The target is F0F1 ATP synthase subunit delta from Mycoplasmopsis cynos, or possibly one domain of it.

Target sequence: MYQKSHASAYAVAIFDIVQEEKEDKFKKLQNEFELLKEIIDSNPEFIDYLKNDSISETTRLETIDLAFKDFDWIITNTLKVVTIRKAITYLKKIIIEYLKLSNRHLKVRYIQVVSRLSIIRKATWRYKIKITKNHT

Starting antibody Fv, numbered sequentially along each chain: VH: EVQLVESGGGLVQPGGSLRLSCAASGFTFSKYIMHWVRQAPGKGLEWVSAISTKGRRTYYADSVKGRFTISRDNSKNTLYLQMNSLRAEDTAVYYCARGKTSLGILLDALAVWGQGTLVTVSS VL: DIQMTQSPSSLSASVGDRVTITCQASQDIIMFLNWYQQKPGKAPKLLIYDASNLQTGVPSRFSGSGSGTDFTFTISSLQPEDIATYYCQQVISKPWTFGQGTKVEIK

Computed backbone of the complex, before any changes:
Amino acid sequence: MYQKSHASAYAVAIFDIVQEEKEDKFKKLQNEFELLKEIIDSNPEFIDYLKNDSISETTRLETIDLAFKDFDWIITNTLKVVTIRKAITYLKKIIIEYLKLSNRHLKVRYIQVVSRLSIIRKATWRYKIKITKNHT
Amino acid sequence: EVQLVESGGGLVQPGGSLRLSCAASGFTFSKYIMHWVRQAPGKGLEWVSAISTKGRRTYYADSVKGRFTISRDNSKNTLYLQMNSLRAEDTAVYYCARGKTSLGILLDALAVWGQGTLVTVSS
Amino acid sequence: DIQMTQSPSSLSASVGDRVTITCQASQDIIMFLNWYQQKPGKAPKLLIYDASNLQTGVPSRFSGSGSGTDFTFTISSLQPEDIATYYCQQVISKPWTFGQGTKVEIK
């Protein structure tokens, strides 16, 4: 219950930010949050890194900028905010809740689609390679 | 250094209007949600208004909705509060405030405050 | 609107005393509660965010705890410079309401 409420609050706040952007940015951010979700699912050590208070906050935030330099600033700022606010454990649920709001906005629910899955898998593989090469 | 400086306060009669300004420096203004918070003499803090990073969304306390208009000019690093139809209960020190994080989410703490500007509404 | 009720409204304590202030929300605010210090004639200063996180530069004698509707702010050993009014604030839903404040004085 509380975890769902935490995630929903963050997701609504992120969605409010995105509503100020151009409409084509909704599609870009939907794809990038989907890729981020796959990256997190495939790389639990990255989450452990961001939770590690023995590593300075500045260093963890710089790692986010380096690892996700090709992503929209909203993606990197979401990661930074949950790191700063010590809410990283909610990150996956926040992404899921955001994607529900984004799908409703884009009316793409009926287009949950083979071609989109194919695109996500190719981009996820490319992003996995980038994360693995840059993570030390 | 991060700094917020309010101006435009003063004495005004009931029903009058006043425009407050808040000059921001030392940070990327356009990345933060900005707030106005007021404090009547001898009383507690009251949140008044907030504005999103690009100014497309504005939020108001019920006590000021319809009378106050928050706005921002990101090219001038300035936040504004246009106050119309002023009432005696609007008498307060008005603070501008900035959130803690650069994402500009509404769930944030107010980490930076100006010194405040006094608005007195009296006949 | 979510009402925030602080207790006590004022208190006096000696230097070195443990001071405890409570804040009760009229609805579940999870952990979205902040604590501010305001010294006479000055702007508020953020001390604690998200119920228990100490803001950078704030002395460790300040702490916060709680979740849901009941929150506690503690000064472990009161110092002369801690004379101020303390405010809690919820930030889960608009309007973002403050408590009425607790004035802390030295005996």

All structures and binding outcomes here are computed predictions, not measurements.

## Step 1: VH 53 and VL 31

What happens when VH Thr53Ile in CDR-H2 is paired with VL Met31Asn in CDR-L1? Predicted binding is improved. Thr53 only grazes the target's Glu20, whereas the nonpolar isoleucine rests against its Trp73. Asn31 keeps methionine's contact with the target's His6 and adds a hydrogen bond to it. Either replacement could explain the gain, and both enter the template, the best design so far, on which the next step builds.

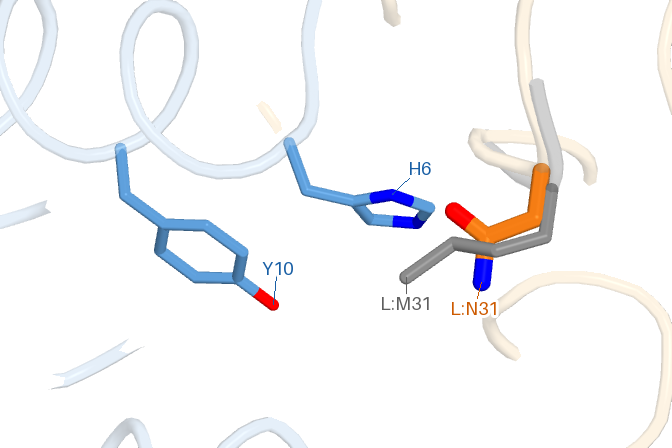
VL Met31Asn with the target's His6 and Tyr10; the old side chain is gray, the new one orange and the target's residues blue. Dashes in these pictures mark polar contacts in a single prediction; the description keeps to bonds found in a majority of the models.

## Step 2: VH 106

Does moving a side chain's branch point, with VH Leu106Ile in CDR-H3, matter? Predicted binding is unchanged. Leucine brushes the target's Asp16, and isoleucine finds no lasting partner. A new contact between VL Ile92 and the target's Lys4 brings no evident benefit, so the template keeps leucine.

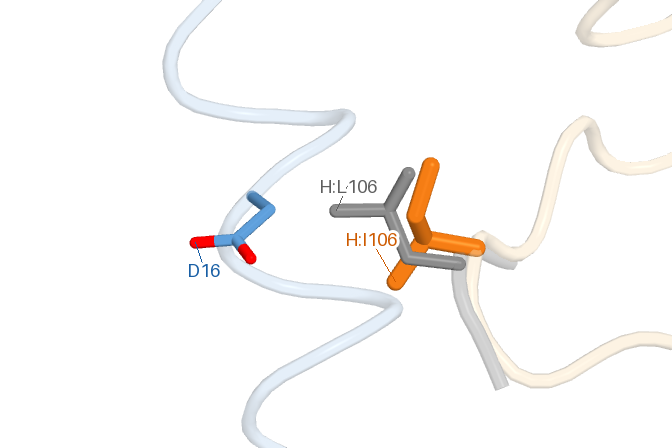
VH Leu106Ile with the target's Asp16.

## Step 3: VH 31

What about reversing a charge in CDR-H1 with VH Lys31Asp? This leaves predicted binding about where it was. Lysine merely skims the target's Trp73 and Asn77, and the shorter aspartate makes no steady contact, so there is probably little to lose. Lysine stays.

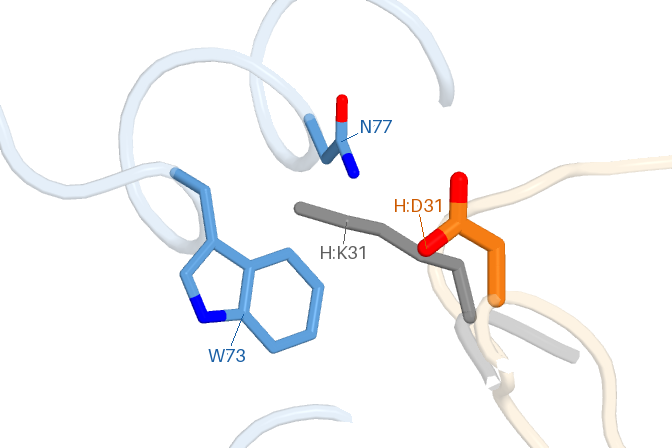
VH Lys31Asp with the target's Trp73 and Asn77.

## Step 4: VH 52

How does CDR-H2 take an acid, VH Ser52Glu? Predicted binding is reduced, and the replacement is dropped. Serine hydrogen-bonds to the target's Glu20, while glutamate holds no contact, plausibly because the two negative charges repel. Farther away, the target's Arg85 loses its contact with VH Thr101 and its salt bridge with VH Asp108.

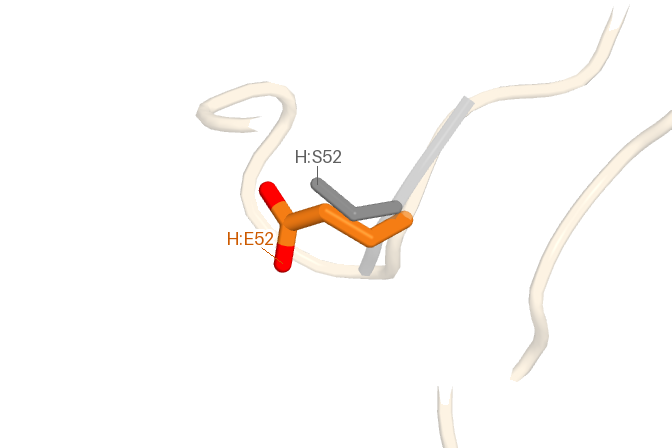
VH Ser52Glu, with the old binder laid onto the new pose and no target residue near enough to draw.

## Step 5: VH 103 and 106

What follows from two hydrophobic swaps in CDR-H3, VH Leu103Val and VH Leu106Met? Predicted binding holds level. Leu103 lies against the target's Ile17, Trp73, Asn77 and Val81, and the smaller valine retains only the last two. Met106 loses leucine's faint touch on the target's Asp16. The contacts do not explain why the loss is tolerated. Neither replacement is kept.

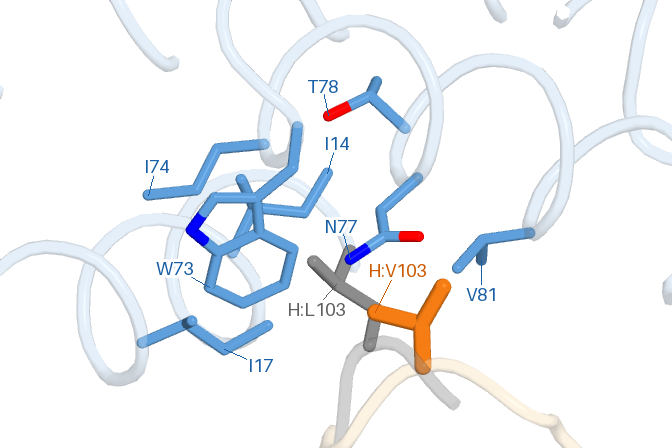
VH Leu103Val among target residues including Ile17, Trp73, Asn77 and Val81.

## Step 6: VH 55 and VL 50

What do two arginines do, VH Gly55Arg in CDR-H2 and VL Asp50Arg in CDR-L2? Predicted binding is greatly reduced, and both are discarded. The variant cannot be placed reliably on the target, so we must reason from the template. There, Asp50 forms a salt bridge with the target's Arg85, which an arginine would be expected to repel. Gly55 sits just within reach of the target's Glu20, and a large side chain might strain its loop. Either could be responsible.

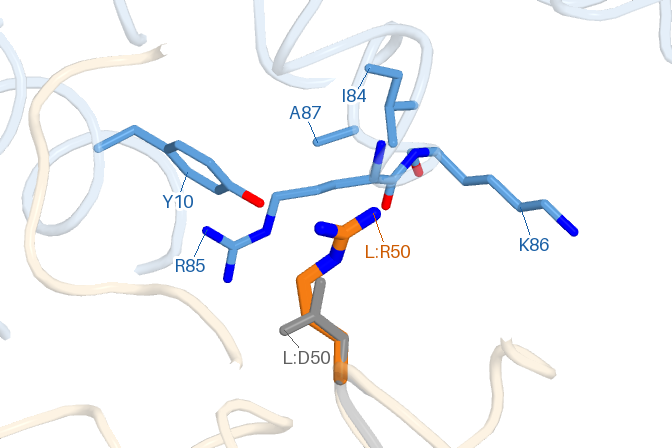
VL Asp50Arg laid onto the earlier design's pose, with target residues including Tyr10, Ile84 and Arg85.

## Step 7: VH 54 and VL 92

Suppose we combine VH Lys54Tyr in CDR-H2 with VL Ile92Met in CDR-L3? There is no real change in predicted binding. Lysine's salt bridge to the target's Glu21 gives way to a hydrogen bond, and the tyrosine lies along both Glu20 and Glu21, perhaps an even trade. Ile92 only brushes the target's Met1, and methionine makes no lasting contact. The template stands.

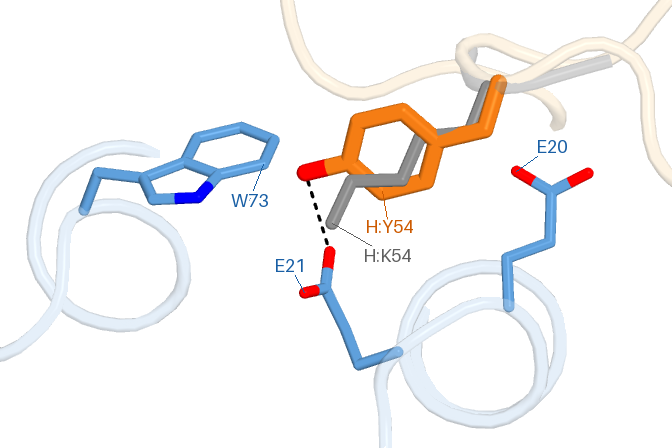
VH Lys54Tyr with the target's Glu20, Glu21 and Trp73.

## Step 8: VH 52

How does an aromatic ring fare here, with VH Ser52Tyr? Predicted binding is unchanged, so serine remains. The hydrogen bond to the target's Glu20 goes, but tyrosine spreads over its Asp16, Ile17 and Glu20, which may compensate. Since a large neutral residue is tolerated, glutamate's trouble in step 4 is more likely charge than size.

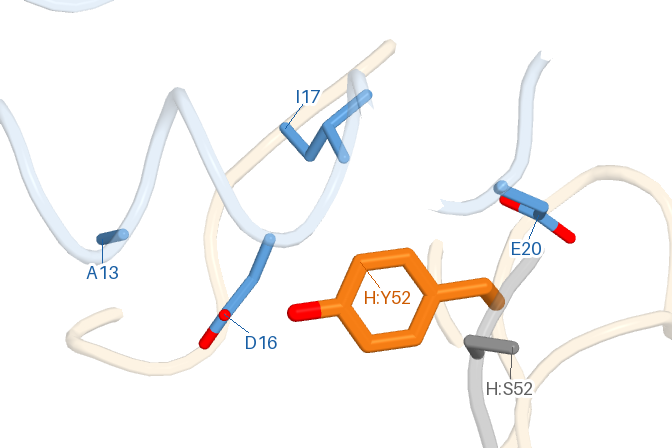
VH Ser52Tyr with the target's Ala13, Asp16, Ile17 and Glu20.

## Step 9: VH 55 and 108

What if VH Gly55Arg is joined by VH Asp108Asn in CDR-H3? Predicted binding is sharply reduced, and neither is kept. No trustworthy pose emerges. Asparagine lacks the charge behind Asp108's salt bridge to the target's Arg85, and arginine again displaces the glycine near its Glu20. Gly55Arg is shared with step 6, which makes it suspect without isolating it.

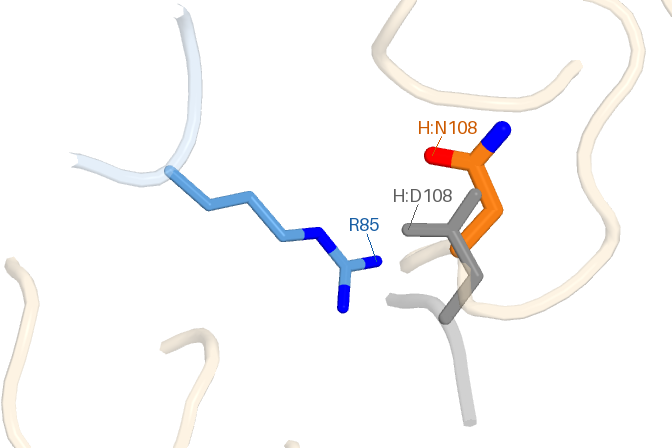
VH Asp108Asn with the target's Arg85.

## Step 10: VL 28 and 50

Where do VL Asp28Pro in CDR-L1 and VL Asp50Ile take us? To a large reduction in predicted binding, so the template stays. Again the pose is too uncertain to read. Asp28 has only a glancing contact with the target's Tyr2, though proline could distort the loop. Isoleucine cannot reproduce Asp50's salt bridge to the target's Arg85, a plausible but unproven cause.

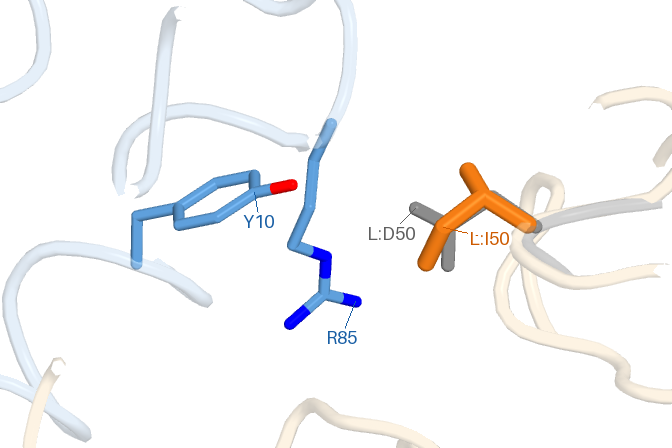
VL Asp50Ile laid onto the earlier design's pose, with the target's Tyr10 and Arg85.

## Step 11: VH 101 and VL 49

What comes of two smaller side chains, VH Thr101Ser in CDR-H3 and VL Tyr49Ser in the framework? Predicted binding is reduced, and both are set aside. Threonine leans on the target's Val81 and Arg85, whereas serine, a methyl group short, hardly reaches Val81. Ser49 loses tyrosine's hydrogen bond to the backbone of the target's Ile84, and the VH Asp108 salt bridge disappears too. Both replacements thin out the same patch, so the cost cannot be assigned to one.

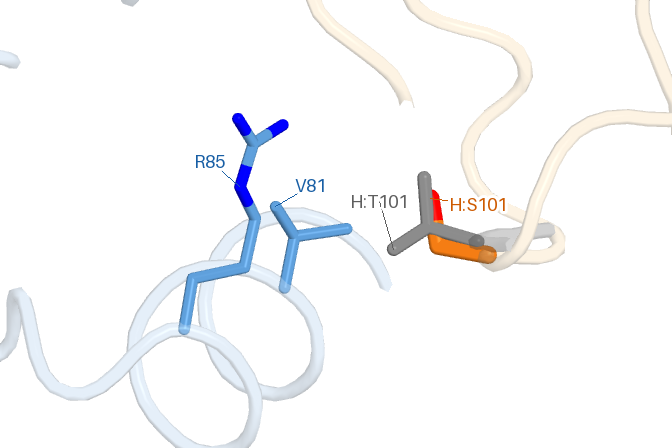
VH Thr101Ser with the target's Val81 and Arg85.

## Step 12: VH 101

And a larger side chain there, VH Thr101Phe? Predicted binding is greatly improved, and this becomes the template. Phenylalanine meets the same target residues, Val81 and Arg85, but its broad ring probably covers the valine and the arginine's hydrocarbon stem more fully.

Other contacts shift as well. VH Tyr59 gains a hydrogen bond to the target's Asp16, the VH Ser102 backbone gains one to its Asn77, and VH Leu103 trades Asn77 for the target's Tyr10. The VH Asp108 salt bridge to Arg85 is lost, so it appears dispensable, at least with phenylalanine present.

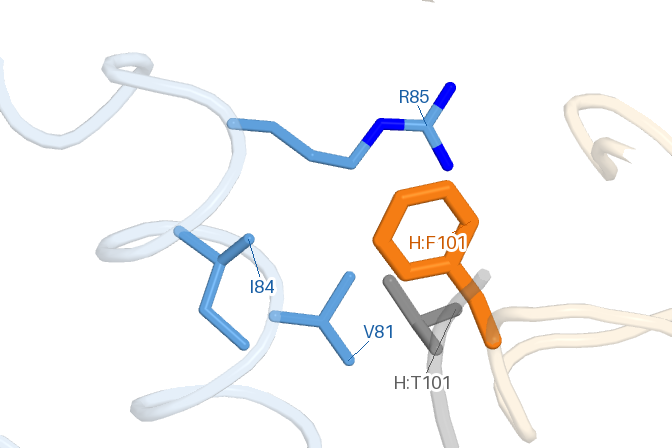
VH Thr101Phe with the target's Val81, Ile84 and Arg85.

## Step 13: VH 101 and VL 50

What is the effect of two glutamines, VH Phe101Gln and VL Asp50Gln? Predicted binding is heavily reduced, and the template is retained. No dependable pose is found. The pair removes both the ring on the target's Val81 and Arg85 and the acid paired with that arginine. A neutral amide probably substitutes poorly for either, though their shares are unknown.

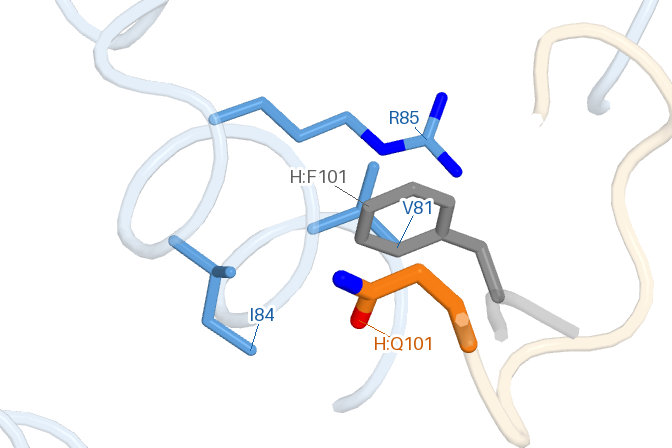
VH Phe101Gln with the target's Val81, Ile84 and Arg85.

## Step 14: VH 104

What does adding a side chain in CDR-H3, VH Gly104Asn, do? It reduces predicted binding, so glycine stays. Glycine lightly touches the target's Ala13, Asp16 and Ile17; asparagine is just as loosely engaged with Ala13, Ile17 and Val81. VH Tyr59 also loses its hydrogen bond to Asp16. The loop may need glycine's small size or flexibility to settle against this helix.

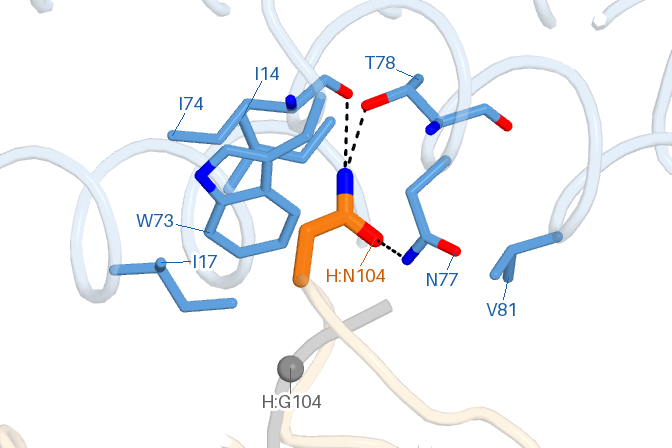
VH Gly104Asn, with the old binder laid onto the new pose and target residues including Ile17, Asn77 and Val81.

## Step 15: VH 99 and 106

What happens when VH Leu106Ile returns alongside VH Gly99Pro, also in CDR-H3? Predicted binding is improved, and both are kept. Neither residue at 99 holds a target contact, although proline may stiffen the loop. Leu106 only skims the target's Val12 and Ala13, while isoleucine sits firmly against both and Ala9. VH Phe101 extends to the target's Ile84, and the VH Gly55 backbone hydrogen-bonds to its Glu20. Leu106Ile alone made no difference in step 2, so the gain may come from proline, from the pair, or from isoleucine suiting the newer template.

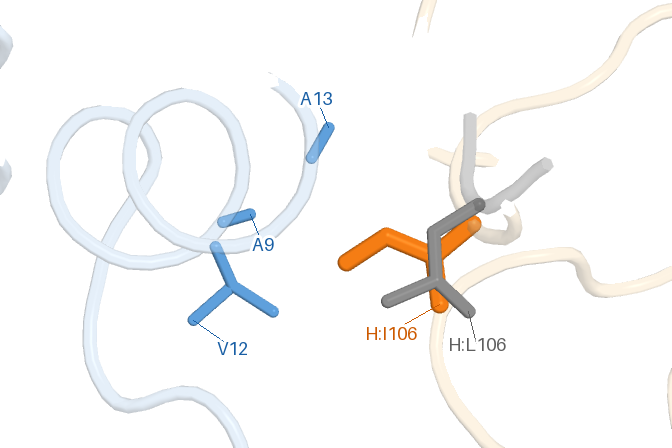
VH Leu106Ile with the target's Ala9, Val12 and Ala13.

## The resulting design

The best design carries VH Thr53Ile, Gly99Pro, Thr101Phe and Leu106Ile with VL Met31Asn. Its modelled interface is confident, and predicted binding is greatly improved over the start.

Final sequence: VH: EVQLVESGGGLVQPGGSLRLSCAASGFTFSKYIMHWVRQAPGKGLEWVSAISIKGRRTYYADSVKGRFTISRDNSKNTLYLQMNSLRAEDTAVYYCARPKFSLGIILDALAVWGQGTLVTVSS VL: DIQMTQSPSSLSASVGDRVTITCQASQDIINFLNWYQQKPGKAPKLLIYDASNLQTGVPSRFSGSGSGTDFTFTISSLQPEDIATYYCQQVISKPWTFGQGTKVEIK

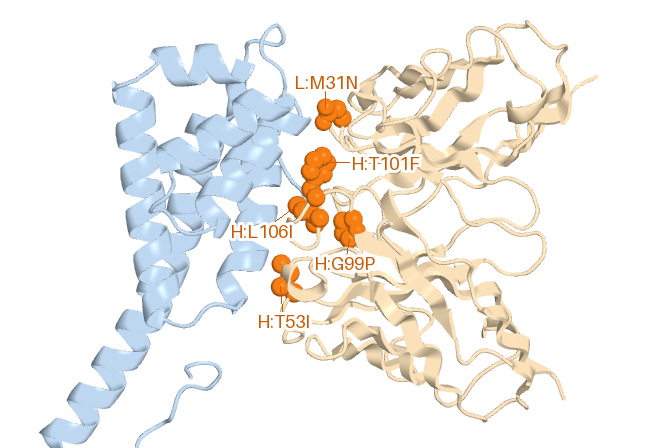
The final complex, with the target pale blue, the binder pale orange and side chains that differ from the start as orange spheres.

## What this target wants

The predictions favor hydrophobic CDR-H3 side chains against the target's helices. The clearest case is phenylalanine at VH 101, covering the target's Val81, Ile84 and Arg85. VH Leu103, Ile106 and Leu107 extend the cover across its Ala9, Tyr10, Val12 and Ala13, with glycine preferred at VH 104 and proline at VH 99 possibly supporting the loop.

Around that core, they favor polar partners. CDR-H2 meets the target's acidic Asp16, Glu20 and Glu21 through backbone hydrogen bonds and VH Ser52, Lys54, Arg57 and Tyr59, while VH Ile53 ends up against its Ile17. VL Asn31 hydrogen-bonds to the target's His6, flanked by the nonpolar VL Ile30 and Phe32, and VL Asp50 pairs with its Arg85.

They disfavor glutamate at VH 52 and asparagine at VH 104. Replacing VL Asp50, placing arginine at VH 55, and shrinking VH 101 together with VL 49 also look best avoided, although each of those replacements is seen only alongside another.